The target is actinodefensin-associated protein B from Streptosporangiaceae, and the binder is an antibody Fv, a heavy-chain and a light-chain variable domain. Both the structures and the calls on binding are computed, the latter from how a structure prediction model scores the interface; nothing here is measured. Residues are numbered sequentially along each chain.

Target sequence: MSARVAPHIILTPLPLGGAIMMDKLTLGTAELGEAEMTLLRSILEGAERPQGELVEQMRHIGWLIVEGND

Starting design: VH: QVQLQQSGPGLVKPSQTLSLTCGISGDSGSLRGYIWNWLRQSPSRGLEWLGRTAYFTTPSNDYAVSMKSRITINPDTSRNQFSLQLNSVTPEDTAVYYCARDLKIGGIIFFGTFAVWGRGTLVTVSS VL: QSVLTQPPSASGTPGQRVTISCSGSSSNIERGVVNWYQQVPGKPPKLLIYYNDKRPSGVSDRFSGSKSGTSASLAISGLQSEDEADYYCEAVHASLNGGVFGGGTKLTVL

The two are predicted to dock like this:
Amino acid sequence: MSARVAPHIILTPLPLGGAIMMDKLTLGTAELGEAEMTLLRSILEGAERPQGELVEQMRHIGWLIVEGND
Amino acid sequence: QVQLQQSGPGLVKPSQTLSLTCGISGDSGSLRGYIWNWLRQSPSRGLEWLGRTAYFTTPSNDYAVSMKSRITINPDTSRNQFSLQLNSVTPEDTAVYYCARDLKIGGIIFFGTFAVWGRGTLVTVSS
Amino acid sequence: QSVLTQPPSASGTPGQRVTISCSGSSSNIERGVVNWYQQVPGKPPKLLIYYNDKRPSGVSDRFSGSKSGTSASLAISGLQSEDEADYYCEAVHASLNGGVFGGGTKLTVL
């Protein structure tokens, strides 16, 4: 199983930690806290399976692309 | 369940200022962390987005190009409400006005996707 | 003049499947995402479909959306009398500011 963020999604670090994730086509946005960033990084590195409400919604709308099995 | 409570006068004379208020209540009834919109609807123009206010770290407002010279949207966190002021109205501004909040699921805000609506306020502009 | 074109009316009988079309362009539907709203007379619009084909919580799976090229479609299966309403499409893209709407389709359940 491999995972990647879709090419049209921008991840911008915040000064106090965390990040803003933005769809540059629609301006849809999400604010990620430190815990969510840690989880997302682990998923992208293959160390964790996709999980949690934010990540599942990202998969649902195609912001996170998971290849292999779900 | 968030609820939007609209208030304001239903009759406004030409050249005056239309003023409406949208109060926010219920679970998740906080102005902060969401995007708040004004829209209107008339038989001749259908549904029209007028503008938004987004209150995250600082307030950020955007207005429809056609309205930009006449419109102001003001968030008020102390009263948990936001307002619409439309200056120099004409009979063409007669419509049902709605406040609305953008959809938010799993921490994702869906820009321009209006999930929660007020009941609407008919505003007639007439002498 | 709405930016997106919808048929002004549609009809069906209970139990049937009805589709409502929404025609746009490369600058809105094709590049963006499509939302659909249901409006019962005297009430505000209610979000039915977001992000082309997703349903918010509480919306029946009888409603489905699709998008192809510059056009979008709302399908209603198992038509019921309470589906009689106006239906609006909306397209959202970064270049469209607050989005653009269709003119609406009045659905009559015969």

In its modelled pose, the starting design sits on two neighbouring surfaces of the target: a helix running through Glu53, Gln57 and Ile61, and a strand covering Leu27 to Glu31. The heavy-chain CDR-H3 does much of the work. Its Ile108 nestles among target Leu54, Gln57, Met58, Ile61 and Trp63, Ile105 and Phe110 also reach Gln57, and Phe111 covers Leu27. The backbone of heavy-chain Ile109 hydrogen-bonds with the backbone of target Thr29.

The light-chain adds Tyr50, hydrogen-bonded to target Gln57, and Tyr51, hydrogen-bonded to Asp23 and Trp63. Lys54 lies against His60 and Ile61, Val33 touches Thr26, and Ala94 makes a backbone hydrogen bond with Leu25. This design is the first baseline.

## Design 1: heavy-chain 105 and 111

This design puts leucine in place of Ile105 and proline in place of Phe111, both in the heavy-chain CDR-H3. It ranks better than the starting design and becomes the baseline. Leu105 keeps the contact with target Gln57, while Pro111 covers Gly28 as well as Leu27. Light-chain Lys54 loses its contact with Ile61. Proline's compact shape may suit the surface around Gly28, but the two mutations arrive together, so neither can claim the gain.

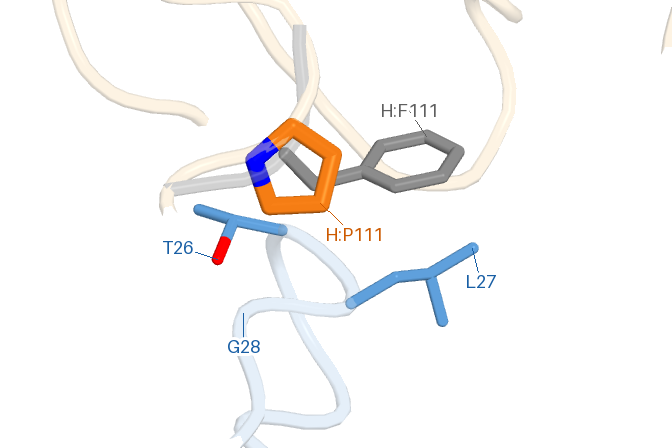
Close-up of heavy-chain proline (orange) in place of Phe111 (gray), with target residues Thr26, Leu27 and Gly28 in blue. Here and below, any dashes link polar atoms that lie close in one sampled model; the text counts only contacts that most of the models share.

## Design 2: heavy-chain 106

Here histidine takes the place of heavy-chain Gly106. The design ranks better, and it is the new baseline. Glycine has no side chain to offer and only grazes target Glu53, Leu54 and Gln57. His106 hydrogen-bonds to Glu53 and lies against both Glu53 and Gln57. The likely reason is that a polar side chain now fills a spot beside polar helix residues.

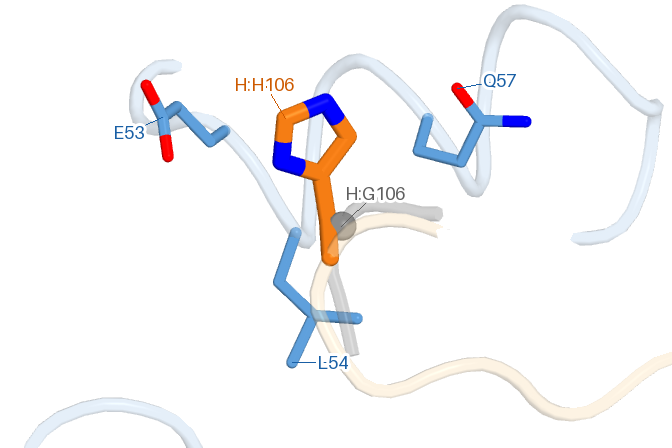
Close-up of heavy-chain histidine in place of Gly106, with target residues Glu53, Leu54 and Gln57.

## Design 3: heavy-chain 107 and light-chain 52

The mutations are leucine in place of heavy-chain Gly107 and aspartate in place of light-chain Asn52. Predicted affinity is lower, so the baseline stays. Gly107 sits lightly over target Thr29, Ala30 and Glu31; Leu107 instead reaches Glu36 and Leu54. Heavy-chain His106 loses its hydrogen bond to Glu53 and its contact with Gln57, and light-chain Tyr50 loses its bond to Gln57. Light-chain Tyr51 gains one to Thr26. Position 52 has no steady target contact before or after. Leucine's bulk may be disturbing its neighbours, though this pair alone can't prove it.

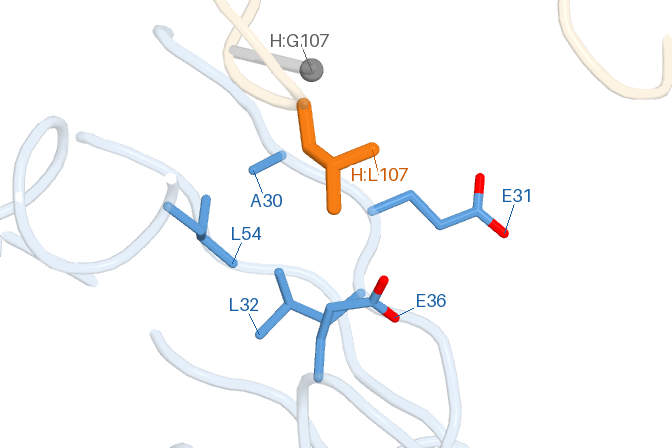
Close-up of heavy-chain leucine in place of Gly107, with target residues Ala30, Glu31, Leu32, Glu36 and Leu54.

## Design 4: heavy-chain 106 and light-chain 54

This one carries asparagine in place of heavy-chain His106 and histidine in place of light-chain Lys54. It ranks far worse, and the baseline is kept. Asn106 still touches target Glu53 and Gln57, but its hydrogen bond goes to Gln57 rather than Glu53. His54 preserves the bond to the backbone of His60 and adds contact with Ile61. Light-chain Tyr50 loses its bond to Gln57. So many contacts survive that they don't fully explain so large a drop, and the two mutations can't be separated.

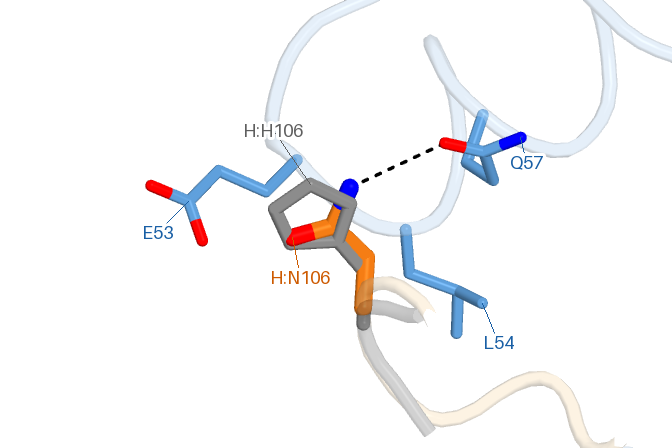
Close-up of heavy-chain asparagine in place of His106, with target residues Glu53, Leu54 and Gln57.

## Design 5: heavy-chain 105

A single mutation: proline in place of heavy-chain Leu105. Predicted affinity is far lower than the baseline's, which remains in use. Leu105 rests on target Gln57, whereas the model cannot place Pro105 with confidence. Proline's rigid ring probably doesn't suit the loop at this point.

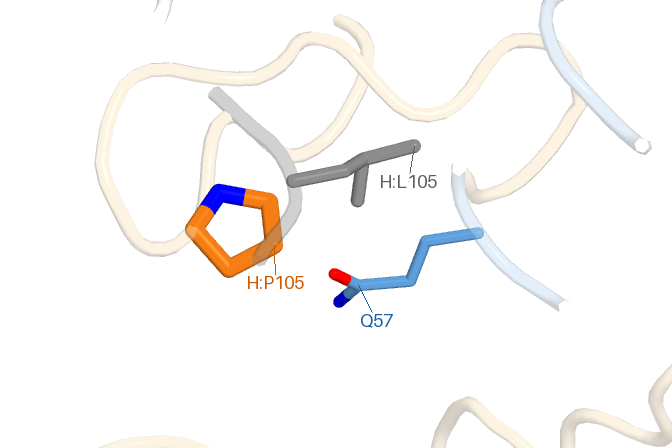
Close-up of heavy-chain proline in place of Leu105, with target residue Gln57.

## Design 6: light-chain 31

Aspartate replaces light-chain Arg31, in CDR-L1. The design ranks about level with the baseline, which is not replaced. Both side chains only graze target Leu25. Even a reversal of charge makes little difference, presumably because the position sits at the margin of the interface.

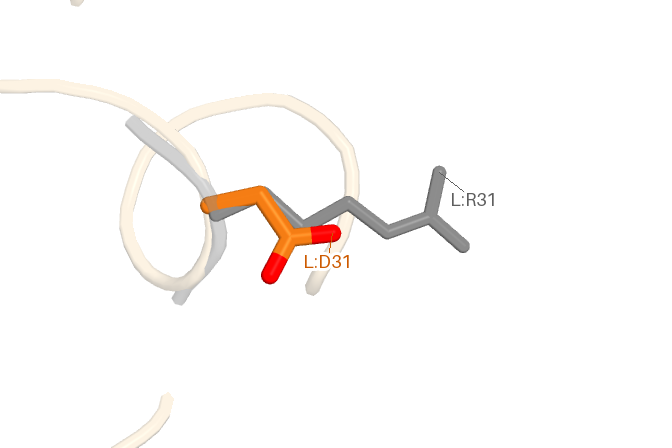
Close-up of light-chain aspartate in place of Arg31, where no target residue is close enough to be drawn.

## Design 7: heavy-chain 108 and light-chain 92

This design combines tyrosine in place of heavy-chain Ile108 with proline in place of light-chain Val92. It ranks far worse, so the baseline carries on. In the baseline, Ile108 is buried against target Ala30, Leu54, Gln57, Met58, Ile61 and Trp63, while Val92 only brushes Thr26. Neither new residue is placed reliably. Tyrosine may be too large and polar for the mostly greasy site that holds Ile108, but the share owed to Pro92 is unknown.

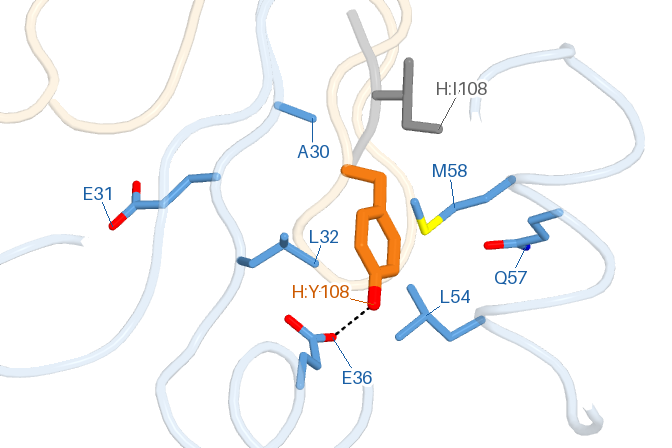
Close-up of heavy-chain tyrosine in place of Ile108, with target residues Ala30, Glu31, Leu32, Glu36, Leu54, Gln57 and Met58.

## Design 8: heavy-chain 107

Leucine in place of heavy-chain Gly107 returns, this time alone. It ranks worse than the baseline, which holds. As in design 3, Leu107 reaches target Glu36 and Leu54, His106 gives up its bond to Glu53 and its contact with Gln57, and light-chain Tyr50 loses its bond to Gln57. His106 now leans on Leu54 instead. Leucine is therefore enough to lower the ranking by itself, most likely through its size.

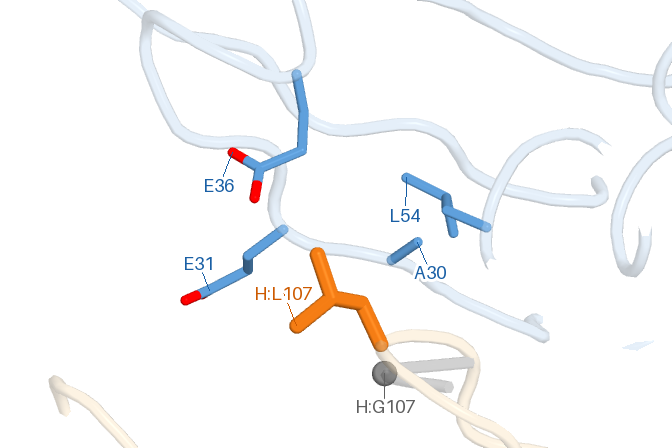
Close-up of heavy-chain leucine in place of Gly107, with target residues Ala30, Glu31, Glu36 and Leu54.

## Design 9: heavy-chain 106 and 107

Valine goes in at two adjacent heavy-chain positions, in place of His106 and in place of Gly107. Predicted affinity falls a long way, and the baseline stands. Neither valine has a trustworthy position in the model. Valine can't replace the side-chain hydrogen bond from His106 to target Glu53, and it adds bulk at 107; either could contribute.

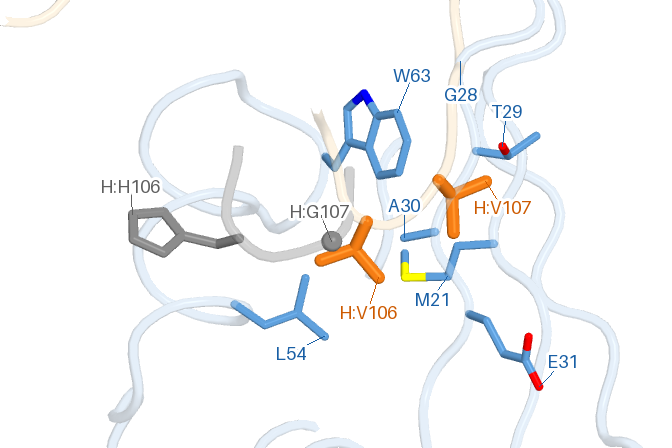
Close-up of heavy-chain valines in place of His106 and Gly107, laid onto the earlier design's pose, with target residues Met21, Gly28, Thr29, Ala30, Glu31, Leu54 and Trp63.

## Design 10: heavy-chain 109

Aspartate stands in place of heavy-chain Ile109. The result is essentially a tie, and the baseline is retained. Residue 109 pairs with target Thr29 backbone to backbone, and that bond is present with either side chain. The side chain itself seems to matter little here.

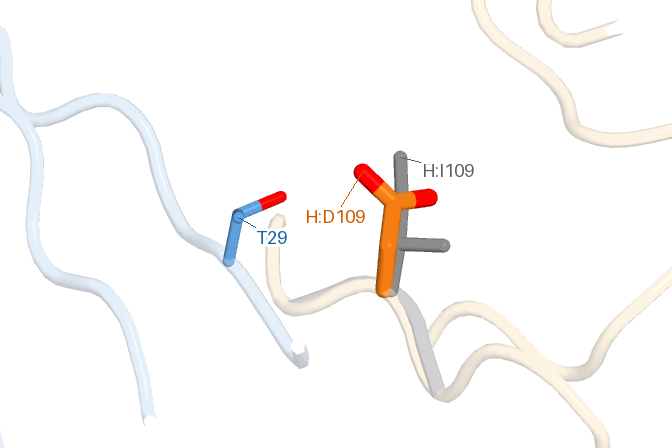
Close-up of heavy-chain aspartate in place of Ile109, with target residue Thr29.

## Design 11: heavy-chain 106 and light-chain 51

Arginine appears twice, in place of heavy-chain His106 and in place of light-chain Tyr51. The design ranks far worse and the baseline stays put. Tyr51 normally hydrogen-bonds to target Asp23 and Trp63 and lies on Ile61, while His106 engages Glu53 and Gln57. Neither arginine is placed with confidence. Opposite charge near Glu53 or Asp23 evidently doesn't rescue this pair, though which arginine does more harm is unclear.

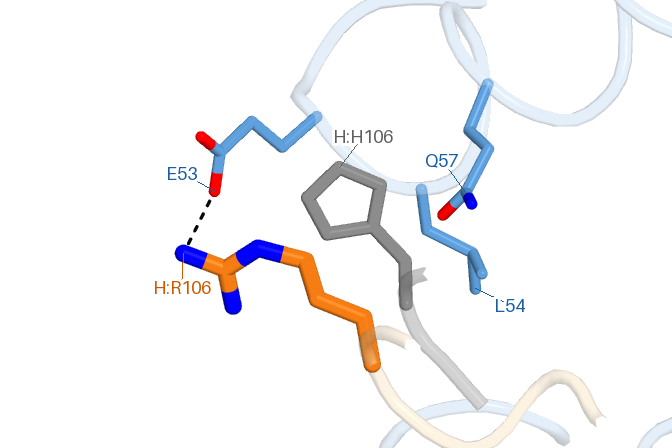
Close-up of heavy-chain arginine in place of His106, with target residues Glu53, Leu54 and Gln57.

## Design 12: heavy-chain 106 and light-chain 54

Asparagine again replaces heavy-chain His106, now with glutamine in place of light-chain Lys54. This ranks worse, though not by as much as design 4, and the baseline is unchanged. Asn106 touches target Glu53 and hydrogen-bonds to Gln57, without the bond to Glu53. Gln54 only skims His60, losing lysine's bond to that residue's backbone. Heavy-chain Ile108 also loses Met58. The weaker contacts fit the result, but the blame can't be divided.

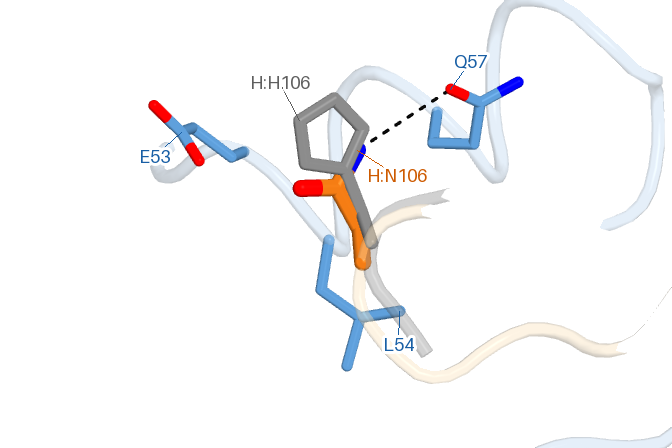
Close-up of heavy-chain asparagine in place of His106, with target residues Glu53, Leu54 and Gln57.

## Design 13: light-chain 50

Arginine is placed in place of light-chain Tyr50, a framework residue. Predicted affinity is far lower, leaving the baseline as it was. Tyr50 hydrogen-bonds to target Gln57; Arg50 has no dependable position. A long, charged side chain is probably a poor substitute for an aromatic one here.

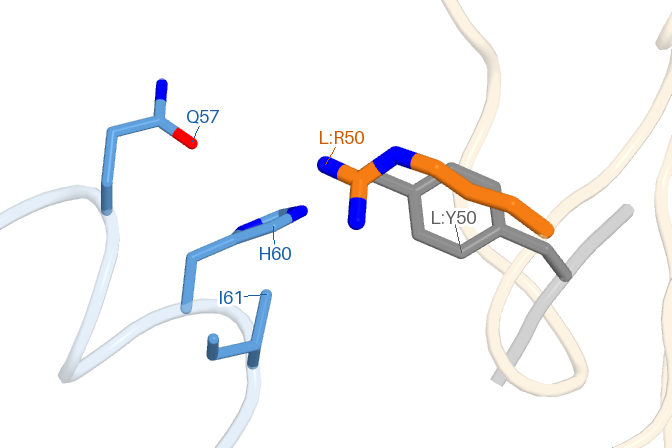
Close-up of light-chain arginine in place of Tyr50, with target residues Gln57, His60 and Ile61.

## Design 14: heavy-chain 109 and 111

Serine takes the place of heavy-chain Ile109 and isoleucine the place of Pro111. The design ranks far worse; the baseline remains. Ser109 keeps the backbone bond with target Thr29. Ile111 still covers Leu27 but no longer Gly28, and light-chain Tyr50 loses its bond to Gln57. These changes look modest beside the size of the drop, and the contacts don't show which mutation drives it.

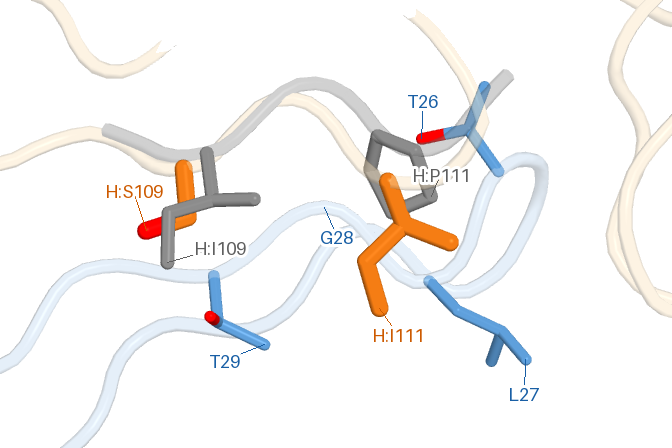
Close-up of heavy-chain isoleucine in place of Pro111 and serine in place of Ile109, with target residues Thr26, Leu27, Gly28 and Thr29.

## Design 15: heavy-chain 107

Alanine is tried in place of heavy-chain Gly107. It ranks worse, and the baseline is kept. Ala107 makes the same light contacts with target Thr29, Ala30 and Glu31, plus a slight one with Leu54, but His106 loses its hydrogen bond to Glu53. Even one extra methyl group seems to be unwelcome.

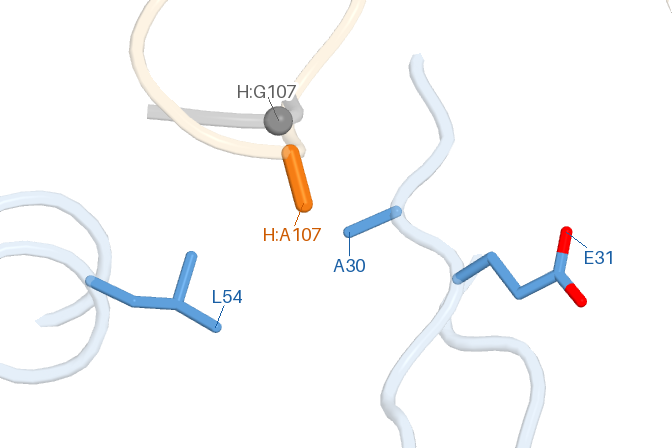
Close-up of heavy-chain alanine in place of Gly107, with target residues Ala30, Glu31 and Leu54.

## Design 16: heavy-chain 32 and 110

The heavy-chain mutations are lysine in place of Arg32 and tyrosine in place of Phe110. The pair ranks better and becomes the baseline. Tyr110 keeps phenylalanine's contact with target Ile61 and adds a hydrogen bond to Gln57. Light-chain Lys54 regains contact with Ile61. Position 32 has no steady target contact either way. The gain plausibly comes from tyrosine's hydroxyl, which phenylalanine lacks, but lysine's part isn't tested separately.

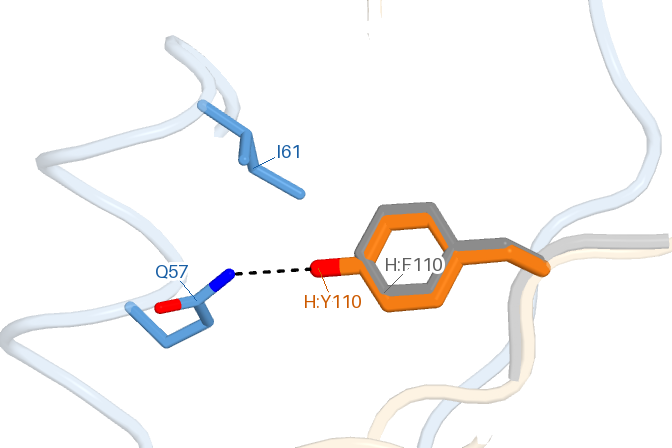
Close-up of heavy-chain tyrosine in place of Phe110, with target residues Gln57 and Ile61.

## Design 17: light-chain 50 and 51

Histidine sits in place of light-chain Tyr50 and valine in place of Tyr51. The design ranks far worse than the baseline, which is not displaced. His50 has no steady target contact, and Val51 touches Thr26 instead of bonding to Asp23 and Trp63. The whole pose shifts: heavy-chain His106 leaves Glu53 and Gln57, Ile108 leaves Leu54, and new contacts form with Gly28 and Glu31. Losing two aromatic, hydrogen-bonding side chains probably loosens the original pose.

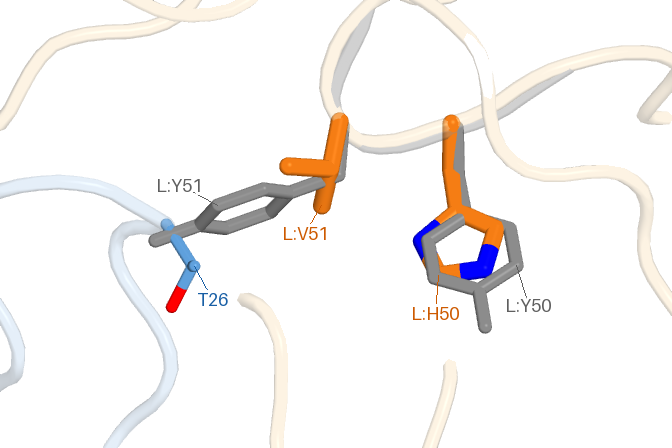
Close-up of light-chain valine in place of Tyr51 and histidine in place of Tyr50, with the old binder laid onto the new pose and target residue Thr26.

## The best design and what this target wants

The best design overall is design 16, predicted to be far better than the start. It carries five heavy-chain mutations: Lys32, Leu105, His106, Tyr110 and Pro111.

Final sequence: VH: QVQLQQSGPGLVKPSQTLSLTCGISGDSGSLKGYIWNWLRQSPSRGLEWLGRTAYFTTPSNDYAVSMKSRITINPDTSRNQFSLQLNSVTPEDTAVYYCARDLKLHGIIYPGTFAVWGRGTLVTVSS VL: QSVLTQPPSASGTPGQRVTISCSGSSSNIERGVVNWYQQVPGKPPKLLIYYNDKRPSGVSDRFSGSKSGTSASLAISGLQSEDEADYYCEAVHASLNGGVFGGGTKLTVL

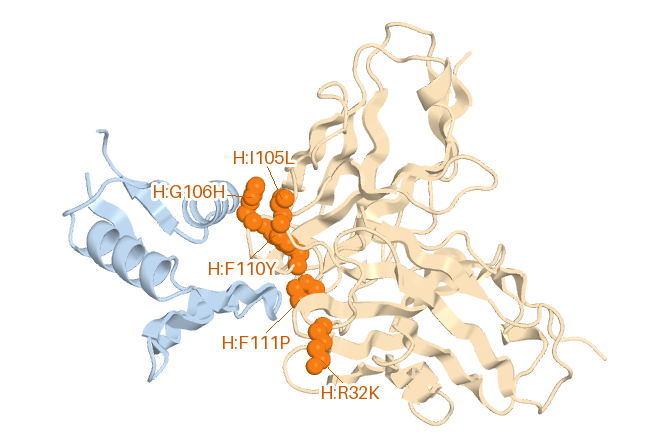
The whole final complex, with the target in pale blue, the binder in pale orange, and the side chains that differ from the start as orange spheres.

The predictions favor a heavy-chain CDR-H3 whose residues each have a distinct job. At 108, keep a greasy, branched side chain such as isoleucine for the pocket around target Leu54, Met58, Ile61 and Trp63; tyrosine fails there, though only tested alongside another mutation. At 110, favor an aromatic that can also hydrogen-bond to Gln57, as tyrosine does.

Position 106 favors histidine beside Glu53 and Gln57. It beats glycine on its own, while asparagine, valine and arginine all fall short in paired designs. The histidine's bond to Glu53 is not among the final design's confident contacts, so its packing may matter as much. Keep glycine at 107: alanine and leucine each rank worse alone.

Proline is a matter of place. It is part of a winning pair at 111 but does great harm at 105, where leucine serves well. At 109 the backbone bond to Thr29 is the feature to preserve; aspartate is tolerated, while serine is tested only in a losing pair.

On the light-chain, keep Tyr50 for Gln57, since arginine alone is costly. Tyr51, reaching Asp23, Trp63 and Ile61, also looks worth keeping, though its replacements always come with a second mutation. Lys54 is a sensible default near His60 and Ile61, on similarly shared evidence. Light-chain 31, at the margin, looks free to vary.